The target is the bacterial RNA polymerase sigma factor for the flagellar operon.

Target sequence: MNSLYTAEGVMDKHSLWQRYVPLVRHEALRLQVRLPASVELDDLLQAGGIGLLNAVERYDALQGTAFTTYAVQRIRGAMLDELRSRDWGAAQRATQRA

Starting nanobody, numbered sequentially along the chain: EVKLVESGGGLVQPGGSLRLSCAASGSLSDFIIMGWYRQTPGKQRDLVADILDGGSTEYGDSVKGRFTISRDNTKNTVYLQMNSLKPEDTAVYYCYGLLGSGADYWGQGTQVTVSS

Folding the sequences together gives this model.
């Protein structure tokens, strides 16, 4: 099946992913400035990438929210959840590098 | 090649207002983020405001309630309305844009000086 777009603005999932992958890196870099040096960018990219995938899978244009607004919330949420699950991991990683 | 050009900076008294403009040489629809950052000497660039291609906005804490970002796709221009200006707002203001391709662009900067 070719890529299709509906009248409601739903895009095919591959196209949404490709267009908004750069948003993950942008959001990760913005968050990293506020974090200890022990938090690696790749960890944020991984978490944020999962957030974007979930946003692509679950986005409902009929709710009236633009995809980018929804996606940013999912990306940020995924990165913050990862940091919360690793509070001691970030401190341990910094200690190991010292 | 995309080019971002700022205008509207200048000298203003405390409590005054300025409106910055950022004209893009390409279509604004190609940008997933447009925004404004500011920088004082010796410090990093700080987010002032950004606007997503869906229209959602975000503001730095120190400017929330005083500054408003907007975009006009027919003019390929992003605006920053700055009200109730304070000496602490003195900085070089840079326009920023992120394309869906992953490329990002910065303007050359415009000086805003708030001084009595």
């Amino acid at each position: 099946m070719n890529s299709l777009y509906t009248a409601e603005g739903v895009m095919d999932k591959h196209s949404l992913w490709q267009r908004y992958v750069p948003l993950v890196r942008h959001e990760a870099l913005r968050l990293q400035v506020r974090l200890p040096a022990s938090v690696e960018l790749d960890d944020l990219l991984q978490a944020g990438g999962i957030g974007l995938l979930n946003a692509v899978e679950r986005y409902d244009a009929l709710q009236g929210t633009a995809f980018t607004t929804y996606a940013v919330q999912r990306i940020r949420g995924a990165m913050l959840d990862e940091l919360r699950s690793r509070d001691w991991g970030a401190a341990q990683r910094a200690t190991q590098r010292a | 090649e995309v080019k971002l050009v700022e205008s509207g900076g200048g000298l203003v008294q405390p409590g005054g207002s300025l409106r910055l403009s950022c004209a893009a040489s390409g279509s604004l629809s190609d940008f997933i983020i447009m925004g404004w950052y500011r920088q004082t000497p010796g410090k990093q660039r700080d987010l002032v405001a950004d606007i997503l291609d869906g229209g959602s906005t975000e503001y730095g804490d120190s400017v929330k309630g005083r500054f408003t970002i907007s975009r006009d796709n027919t003019k390929n221009t992003v605006y920053l309305q700055m009200n109730s200006l304070k000496p602490e707002d003195t900085a070089v203001y840079y326009c920023y844009g992120l394309l869906g391709s992953g490329a990002d662009y910065w303007g050359q900067g415009t000086q805003v000086t708030v001084s009595s």

All structures and outcomes described here are computed predictions, and none has been measured in an experiment.

## Candidate 1

Consider Ser56→Leu, Gly100→Glu and Ser101→Tyr, which together are predicted to leave binding about where it is in the starting nanobody, the initial reference. In CDR2, Leu56 rests on target Thr69 as serine does. In CDR3, two marginal contacts become firmer: Glu100 forms a salt bridge with target Arg19, and Tyr101 a backbone hydrogen bond. These gains may be offset in CDR2, where Asp53 loses its bonds to target Arg19 and Tyr20, and Gly54 its bond to target Thr68. The reference is kept.

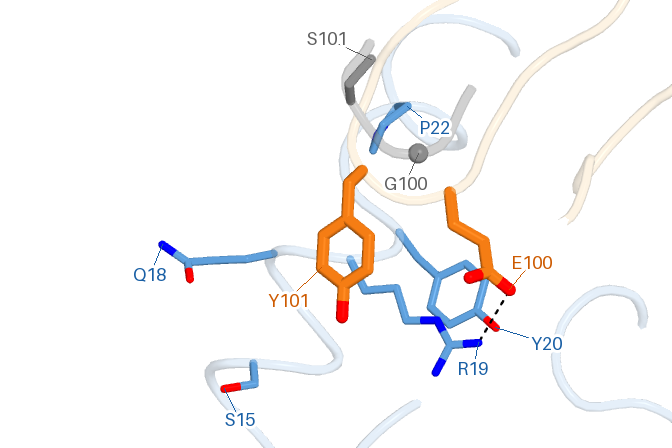
Ser101→Tyr and Gly100→Glu near target Gln18, Arg19 and Tyr20, with old side chains gray, new ones orange and target residues blue. Dashes in these pictures mark polar contacts in a single prediction; the text counts only contacts that most of the models share.

## Candidate 2

When the Ser29→Asp, Gly100→Leu variant is assessed, it is predicted to bind far less strongly than the reference. No reliable pose emerges. Ser29 in CDR1 has no stable contact and Gly100 only grazes the target, so lost contacts do not explain the result.

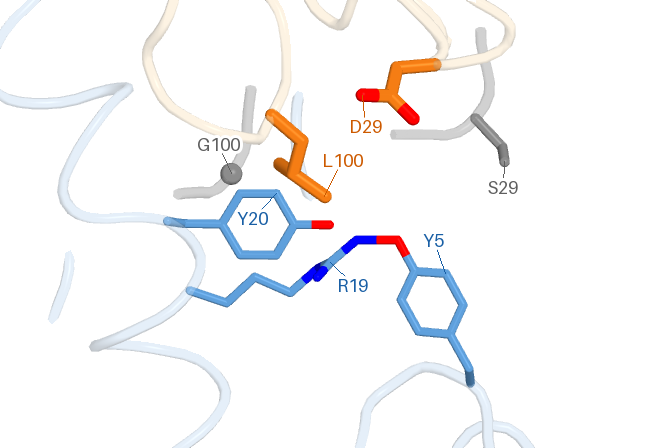
Gly100→Leu and Ser29→Asp near target Arg19 and Tyr20.

## Candidate 3

For Ile32→Leu, Leu52→Asp and Ser56→Val, the model predicts greatly impaired binding. The complex cannot be placed with confidence. In the reference, Ile32 lies against target Arg19 and Tyr20, and Leu52 against target Thr68 and Val72. A charged aspartate plausibly suits that second, uncharged surface poorly.

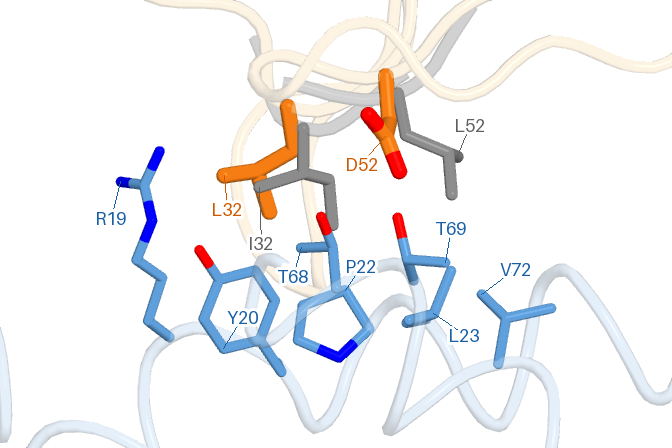
Ile32→Leu and Leu52→Asp, overlaid on the reference pose, near target Tyr20, Thr68 and Val72.

## Candidate 4

Consider Asp30→Ser, Met34→Val and Leu52→Asp, which are expected to worsen binding greatly. Again the pose is uncertain. Asp30 and Met34 make little or no target contact, so suspicion falls on the recurring Asp52, though it is never tried alone.

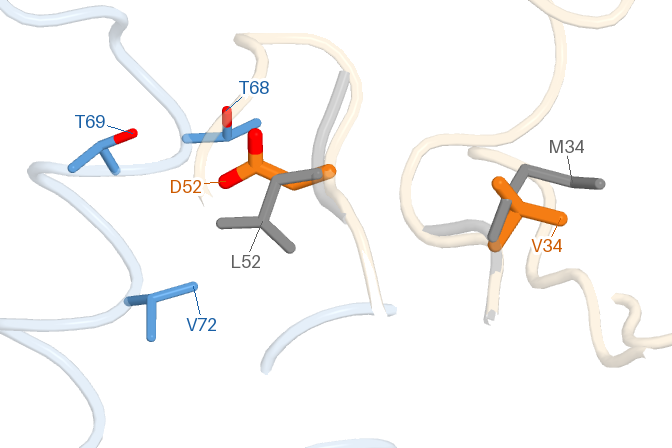
Leu52→Asp and Met34→Val, overlaid on the reference pose, with target Thr68, Thr69 and Val72.

## Candidate 5

The Ser29→Asn, Gly102→Asn variant is computed to bind much more weakly than the reference. It has no dependable pose, although the only original contact is Gly102 brushing target Pro22. Glycine may permit a CDR3 conformation that asparagine disfavors, but the contacts offer no explanation.

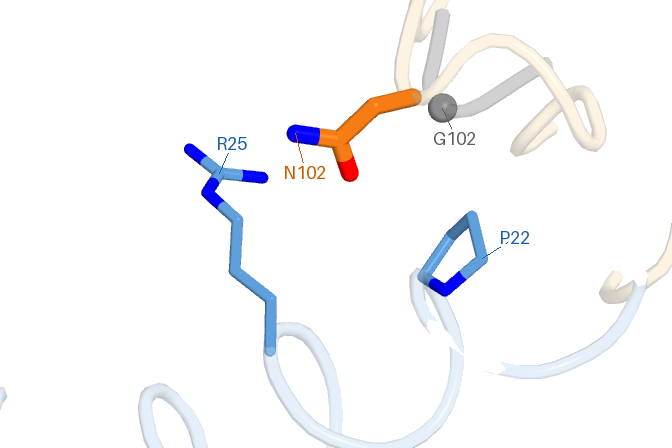
Gly102→Asn near target Pro22 and Arg25.

## Candidate 6

Model output for Ile33→Asn with Leu98→Phe points to severely impaired binding. No convincing complex forms. Both original side chains lie against target His26, and Ile33 also meets target Leu23. Asparagine may be too polar for this patch, or phenylalanine too bulky.

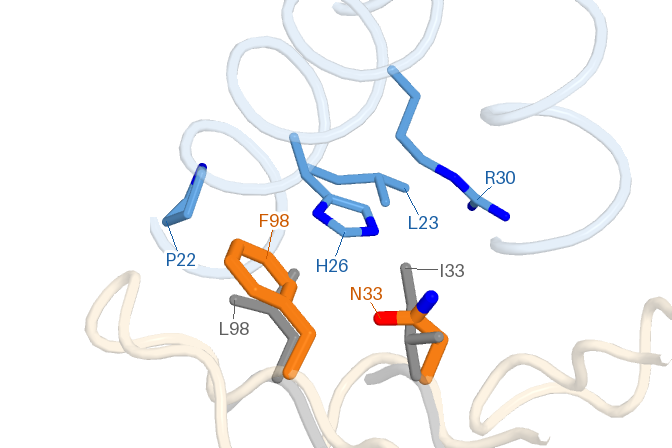
Leu98→Phe and Ile33→Asn near target Leu23 and His26.

## Candidate 7

Consider Tyr96→Phe and Leu98→Phe, which are predicted to weaken binding sharply. The pose is unresolved. Both CDR3 positions originally contact target His26. Since Tyr96 loses only a hydroxyl, crowding by the recurring Phe98 is a reasonable but unproven inference.

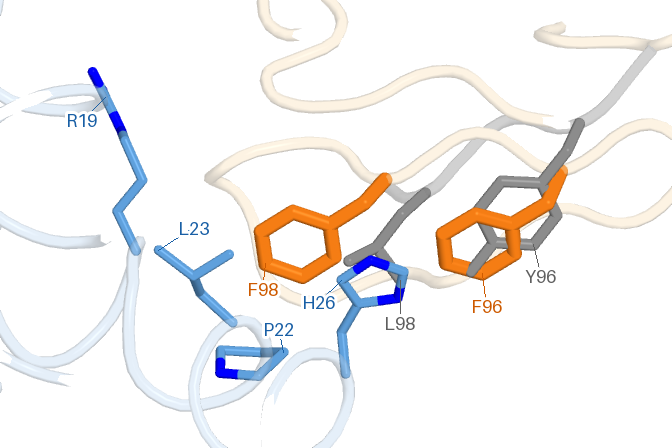
Leu98→Phe and Tyr96→Phe near target Pro22 and His26.

## Candidate 8

With Asp50→Ser, Glu58→Tyr and Gly100→Gln, modelled binding is far weaker than that of the reference. No trustworthy pose is found. In the reference, Asp50 pairs with target Arg30, and Glu58 with target Arg30 and Arg76. Neutral replacements cannot form these salt bridges, which probably matters. The starting nanobody remains the reference.

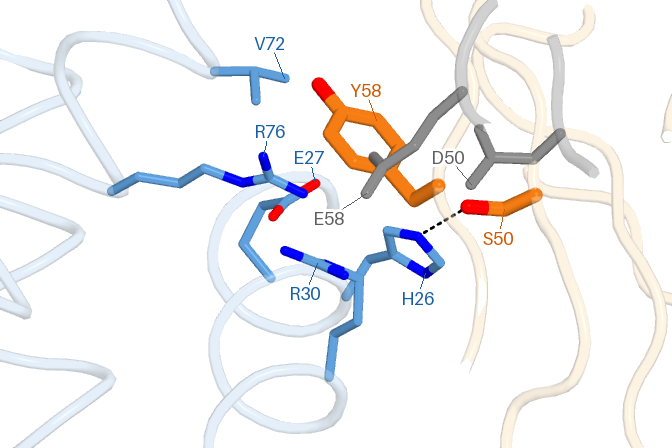
Glu58→Tyr and Asp50→Ser near target Arg30 and Arg76.

## Candidate 9

For Leu52→Phe, Gly54→Ser and Gly100→Phe, the model predicts greatly improved binding. Phe52 keeps the contacts with target Thr68 and Val72, perhaps covering them more fully. Phe100 settles against target Arg19 and Tyr20, which offer an aliphatic stem and a ring, and the nanobody's Ile32 gains target Pro22. Ser54 lacks glycine's backbone bond to target Thr68, and Asp53 loses its salt bridge to target Arg19. Added packing seems to outweigh these losses, and all three replacements enter the new reference.

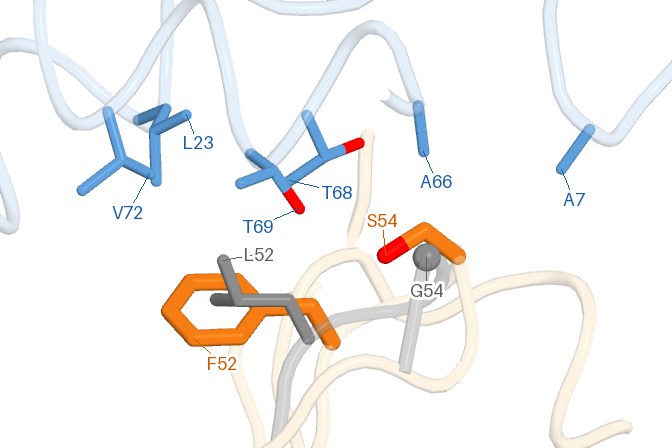
Leu52→Phe and Gly54→Ser near target Ala66, Thr68, Thr69 and Val72.

## Candidate 10

Consider Asp53→Gly and Ser101→His, which are expected to worsen binding markedly. The model finds no secure placement. Ser101 only skims target Pro22, whereas Asp53 hydrogen-bonds to target Tyr20 and Thr68, so removing its side chain is the likelier cause.

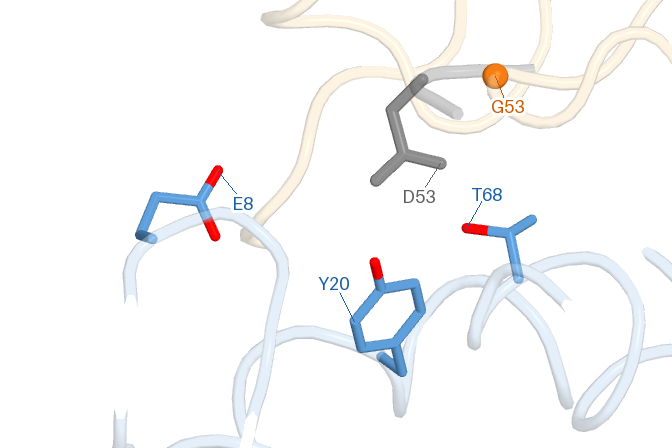
Asp53→Gly near target Tyr20 and Thr68.

## Candidate 11

The Ile33→Val, Asp53→Ala, Glu58→Asp variant is predicted to bind far less strongly than the reference. Asp58 preserves both salt bridges, but the shorter Val33 loses target Leu23, and Ala53 makes no lasting contact. The nanobody's Ile32 shifts from target Tyr20 to Leu23. New contacts from Leu47 to target Arg30 and from Ser54 to target Thr69 apparently fail to compensate.

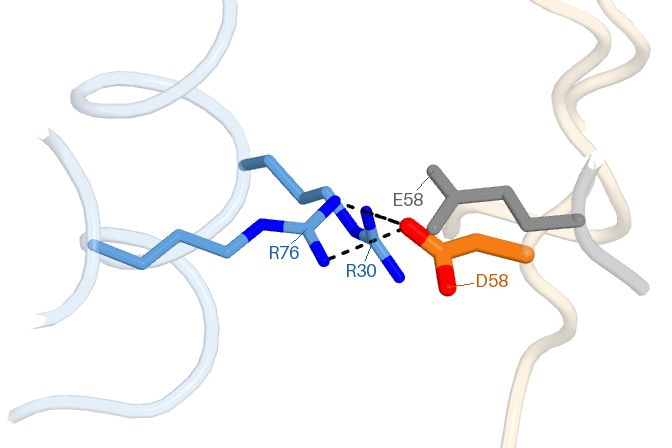
Glu58→Asp beside target Arg30 and Arg76.

## Candidate 12

Model output for Ile32→Ala, Ile33→Glu and Phe100→Leu indicates greatly impaired binding. No credible pose results. The original residues together cover target Arg19, Tyr20, Pro22, Leu23 and His26. Shrinking two and charging the third probably removes too much nonpolar contact.

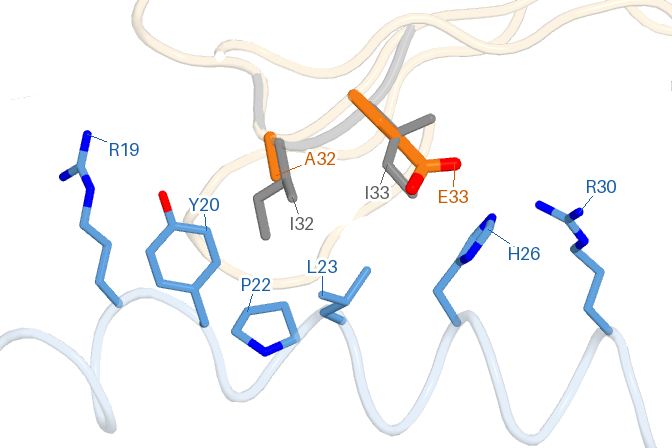
Ile32→Ala and Ile33→Glu, overlaid on the reference pose, near target Tyr20, Pro22, Leu23 and His26.

## Candidate 13

Consider Asp53→Ile and Glu58→Asp, which are predicted to reduce binding steeply. The pose is indeterminate. Asp58 retains its salt bridges in candidate 11, so the stronger suspect is Ile53, whose side chain cannot hydrogen-bond to target Tyr20 or Thr68.

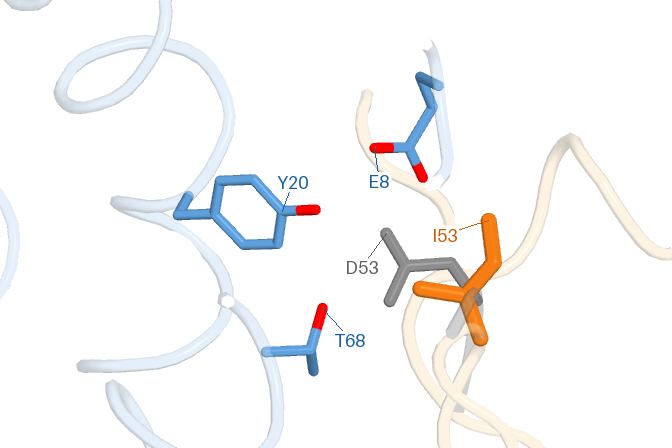
Asp53→Ile near target Tyr20 and Thr68.

## Candidate 14

The Ile33→Lys, Ser101→Thr variant is computed to bind less strongly than the reference. Thr101, like serine, hardly reaches the target. Lys33 hydrogen-bonds to target His26, but gives up target Leu23 and brings a positive charge close to target Arg30. The nanobody's Asp50 also loses its salt bridge to that arginine, suggesting an electrostatic cost.

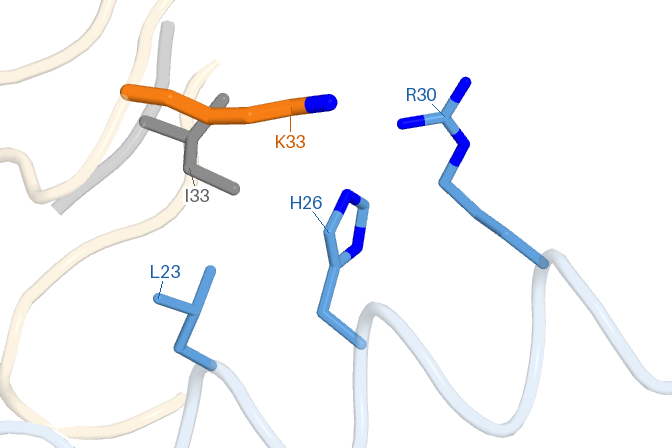
Ile33→Lys near target Leu23, His26 and Arg30.

## Candidate 15

For Ile32→Leu with Phe100→Gly, the model predicts severely impaired binding. Leu32 retains target Tyr20 and Pro22 and adds Arg19, while Asp53 regains its salt bridge to that arginine. Gly100 forfeits the ring's packing on target Arg19 and Tyr20. Either this loss or leucine's different shape could be responsible. Candidate 9 remains the reference.

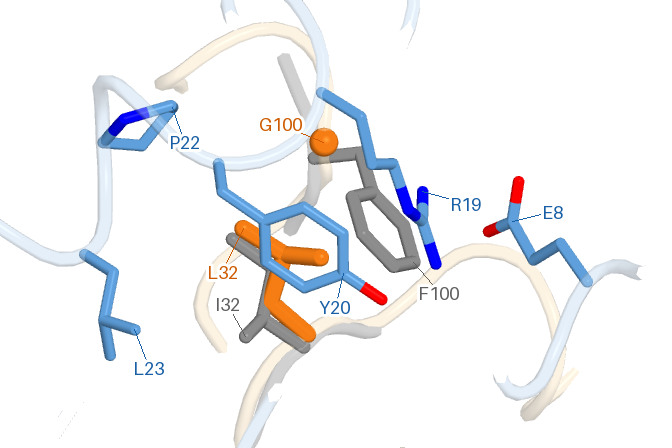
Ile32→Leu and Phe100→Gly near target Arg19, Tyr20 and Pro22.

## Candidate 16

Consider Phe100→Gly and Ala103→Pro, which are predicted to improve binding. Gly100 only brushes target Arg19, and position 103 has no stable contact before or after. In CDR1, however, Ser29 gains a backbone hydrogen bond to target Arg19, and Ile32 trades target Pro22 for Arg19 and Leu23. Proline may restrain CDR3 favorably. Phe100 is evidently dispensable here, which casts suspicion on Leu32 in candidate 15. Both replacements pass into the new reference.

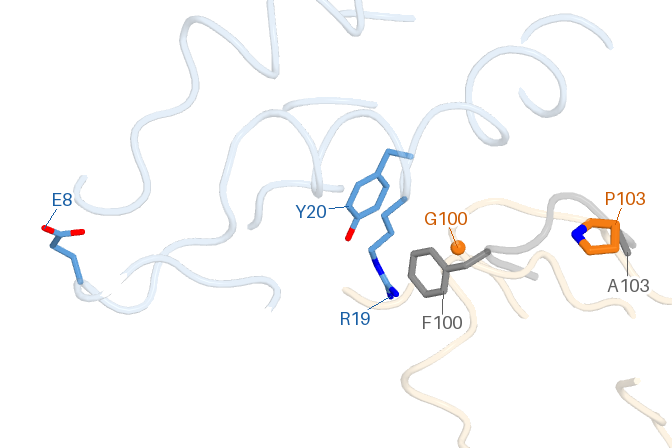
Phe100→Gly and Ala103→Pro with target Arg19 and Tyr20.

## Candidate 17

With Asp30→Gly and Phe52→Gly, predicted binding falls far below that of the reference. No pose is well supported. Asp30 is peripheral, but removing the Phe52 ring presumably leaves target Thr68 and Val72 uncovered, and two extra glycines may loosen the loops.

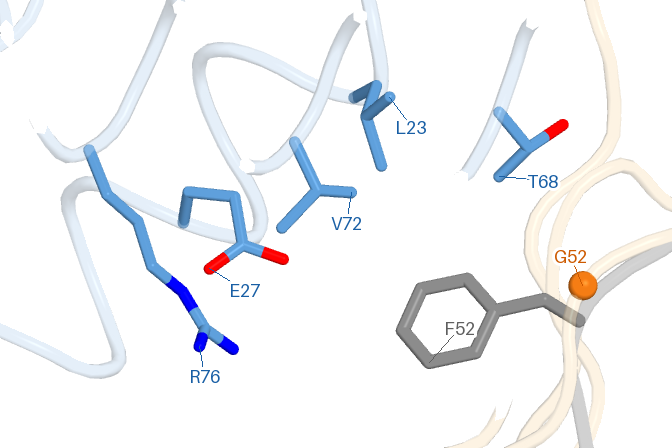
Phe52→Gly near target Thr68 and Val72.

## Candidate 18

Model output for Glu58→Trp with Ser101→Asn shows greatly impaired binding. The placement is again unreliable. Tryptophan cannot replace the salt bridges to target Arg30 and Arg76. Ser101 now hydrogen-bonds to the backbone of target Gln18 and Arg19, an arrangement that asparagine may also disturb.

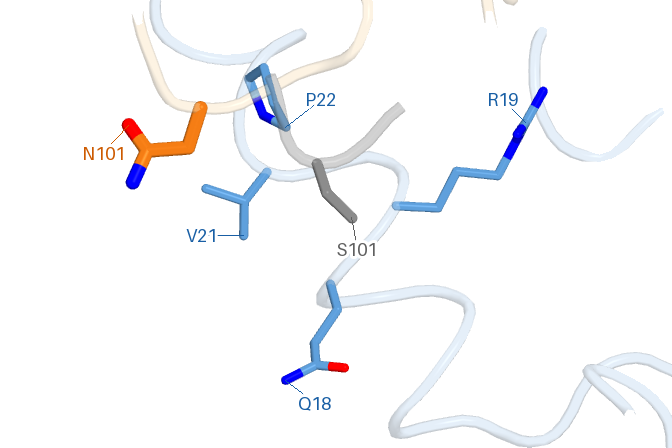
Ser101→Asn, overlaid on the reference pose, near target Gln18 and Arg19.

## Candidate 19

Consider Phe52→Val, Asp53→Trp and Ser54→Pro, which are expected to worsen binding greatly. The nanobody adopts a different pose. Val52 leaves target Thr68 and Val72 for Leu80, Trp53 lies on target Leu83, Arg84 and Asp87, and Pro54 makes no persistent contact. Losing both the Phe52 ring and the polar bonds of Asp53 probably destabilizes the original arrangement.

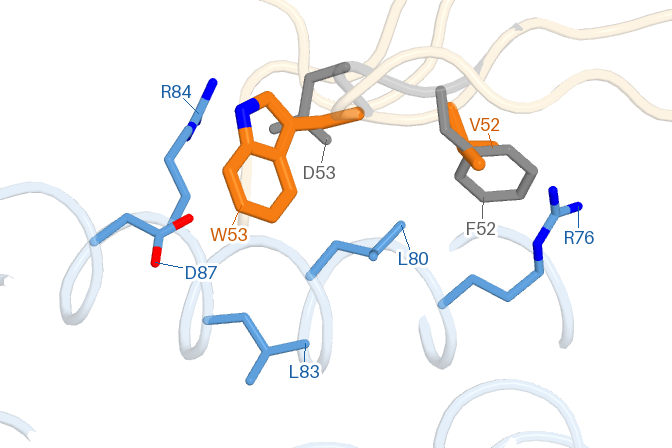
Asp53→Trp and Phe52→Val, with the reference laid onto the new pose, near target Leu80, Leu83, Arg84 and Asp87.

## What the predictions favor

The best design is candidate 16, which carries Leu52→Phe, Gly54→Ser and Ala103→Pro. Its interface is modelled with confidence, and it is predicted to bind far better than the starting nanobody.

Final sequence: EVKLVESGGGLVQPGGSLRLSCAASGSLSDFIIMGWYRQTPGKQRDLVADIFDSGSTEYGDSVKGRFTISRDNTKNTVYLQMNSLKPEDTAVYYCYGLLGSGPDYWGQGTQVTVSS

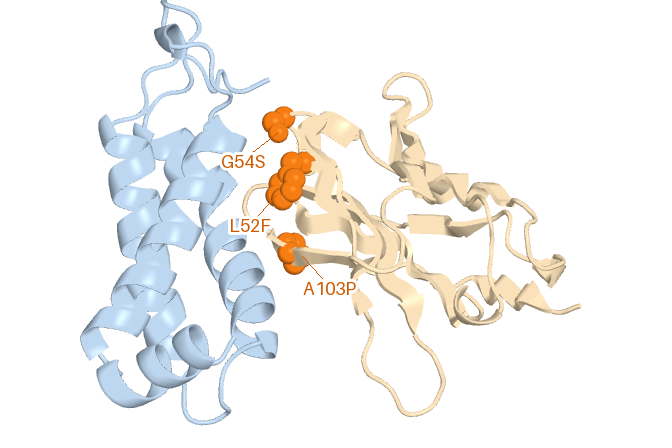
The final complex, with the target pale blue, the nanobody pale orange and side chains that differ from the start as orange spheres.

Because every candidate combines replacements, individual preferences remain inferences. On this largely helical site, the predictions favor nonpolar packing flanked by acidic side chains. The packing comes from a large hydrophobic residue such as Phe52 over target Thr68 and Val72, Ile32 against target Arg19, Tyr20 and Leu23, and Ile33, Tyr96 and Leu98 around target His26. Among the acids, Asp50 and Glu58 meet target Arg30, Glu58 also reaches Arg76, and Asp53 bonds to target Arg19, Tyr20 and Thr68. Ser29 and Ser101 add hydrogen bonds at the target's Gln18–Arg19 edge, and position 100 can remain glycine alongside Pro103.

The predictions disfavor a small or charged residue at nanobody position 52, a shortened, polar or charged one at 33, leucine or alanine at 32, phenylalanine at 98, and loss of the carboxylates at 50, 53 or 58.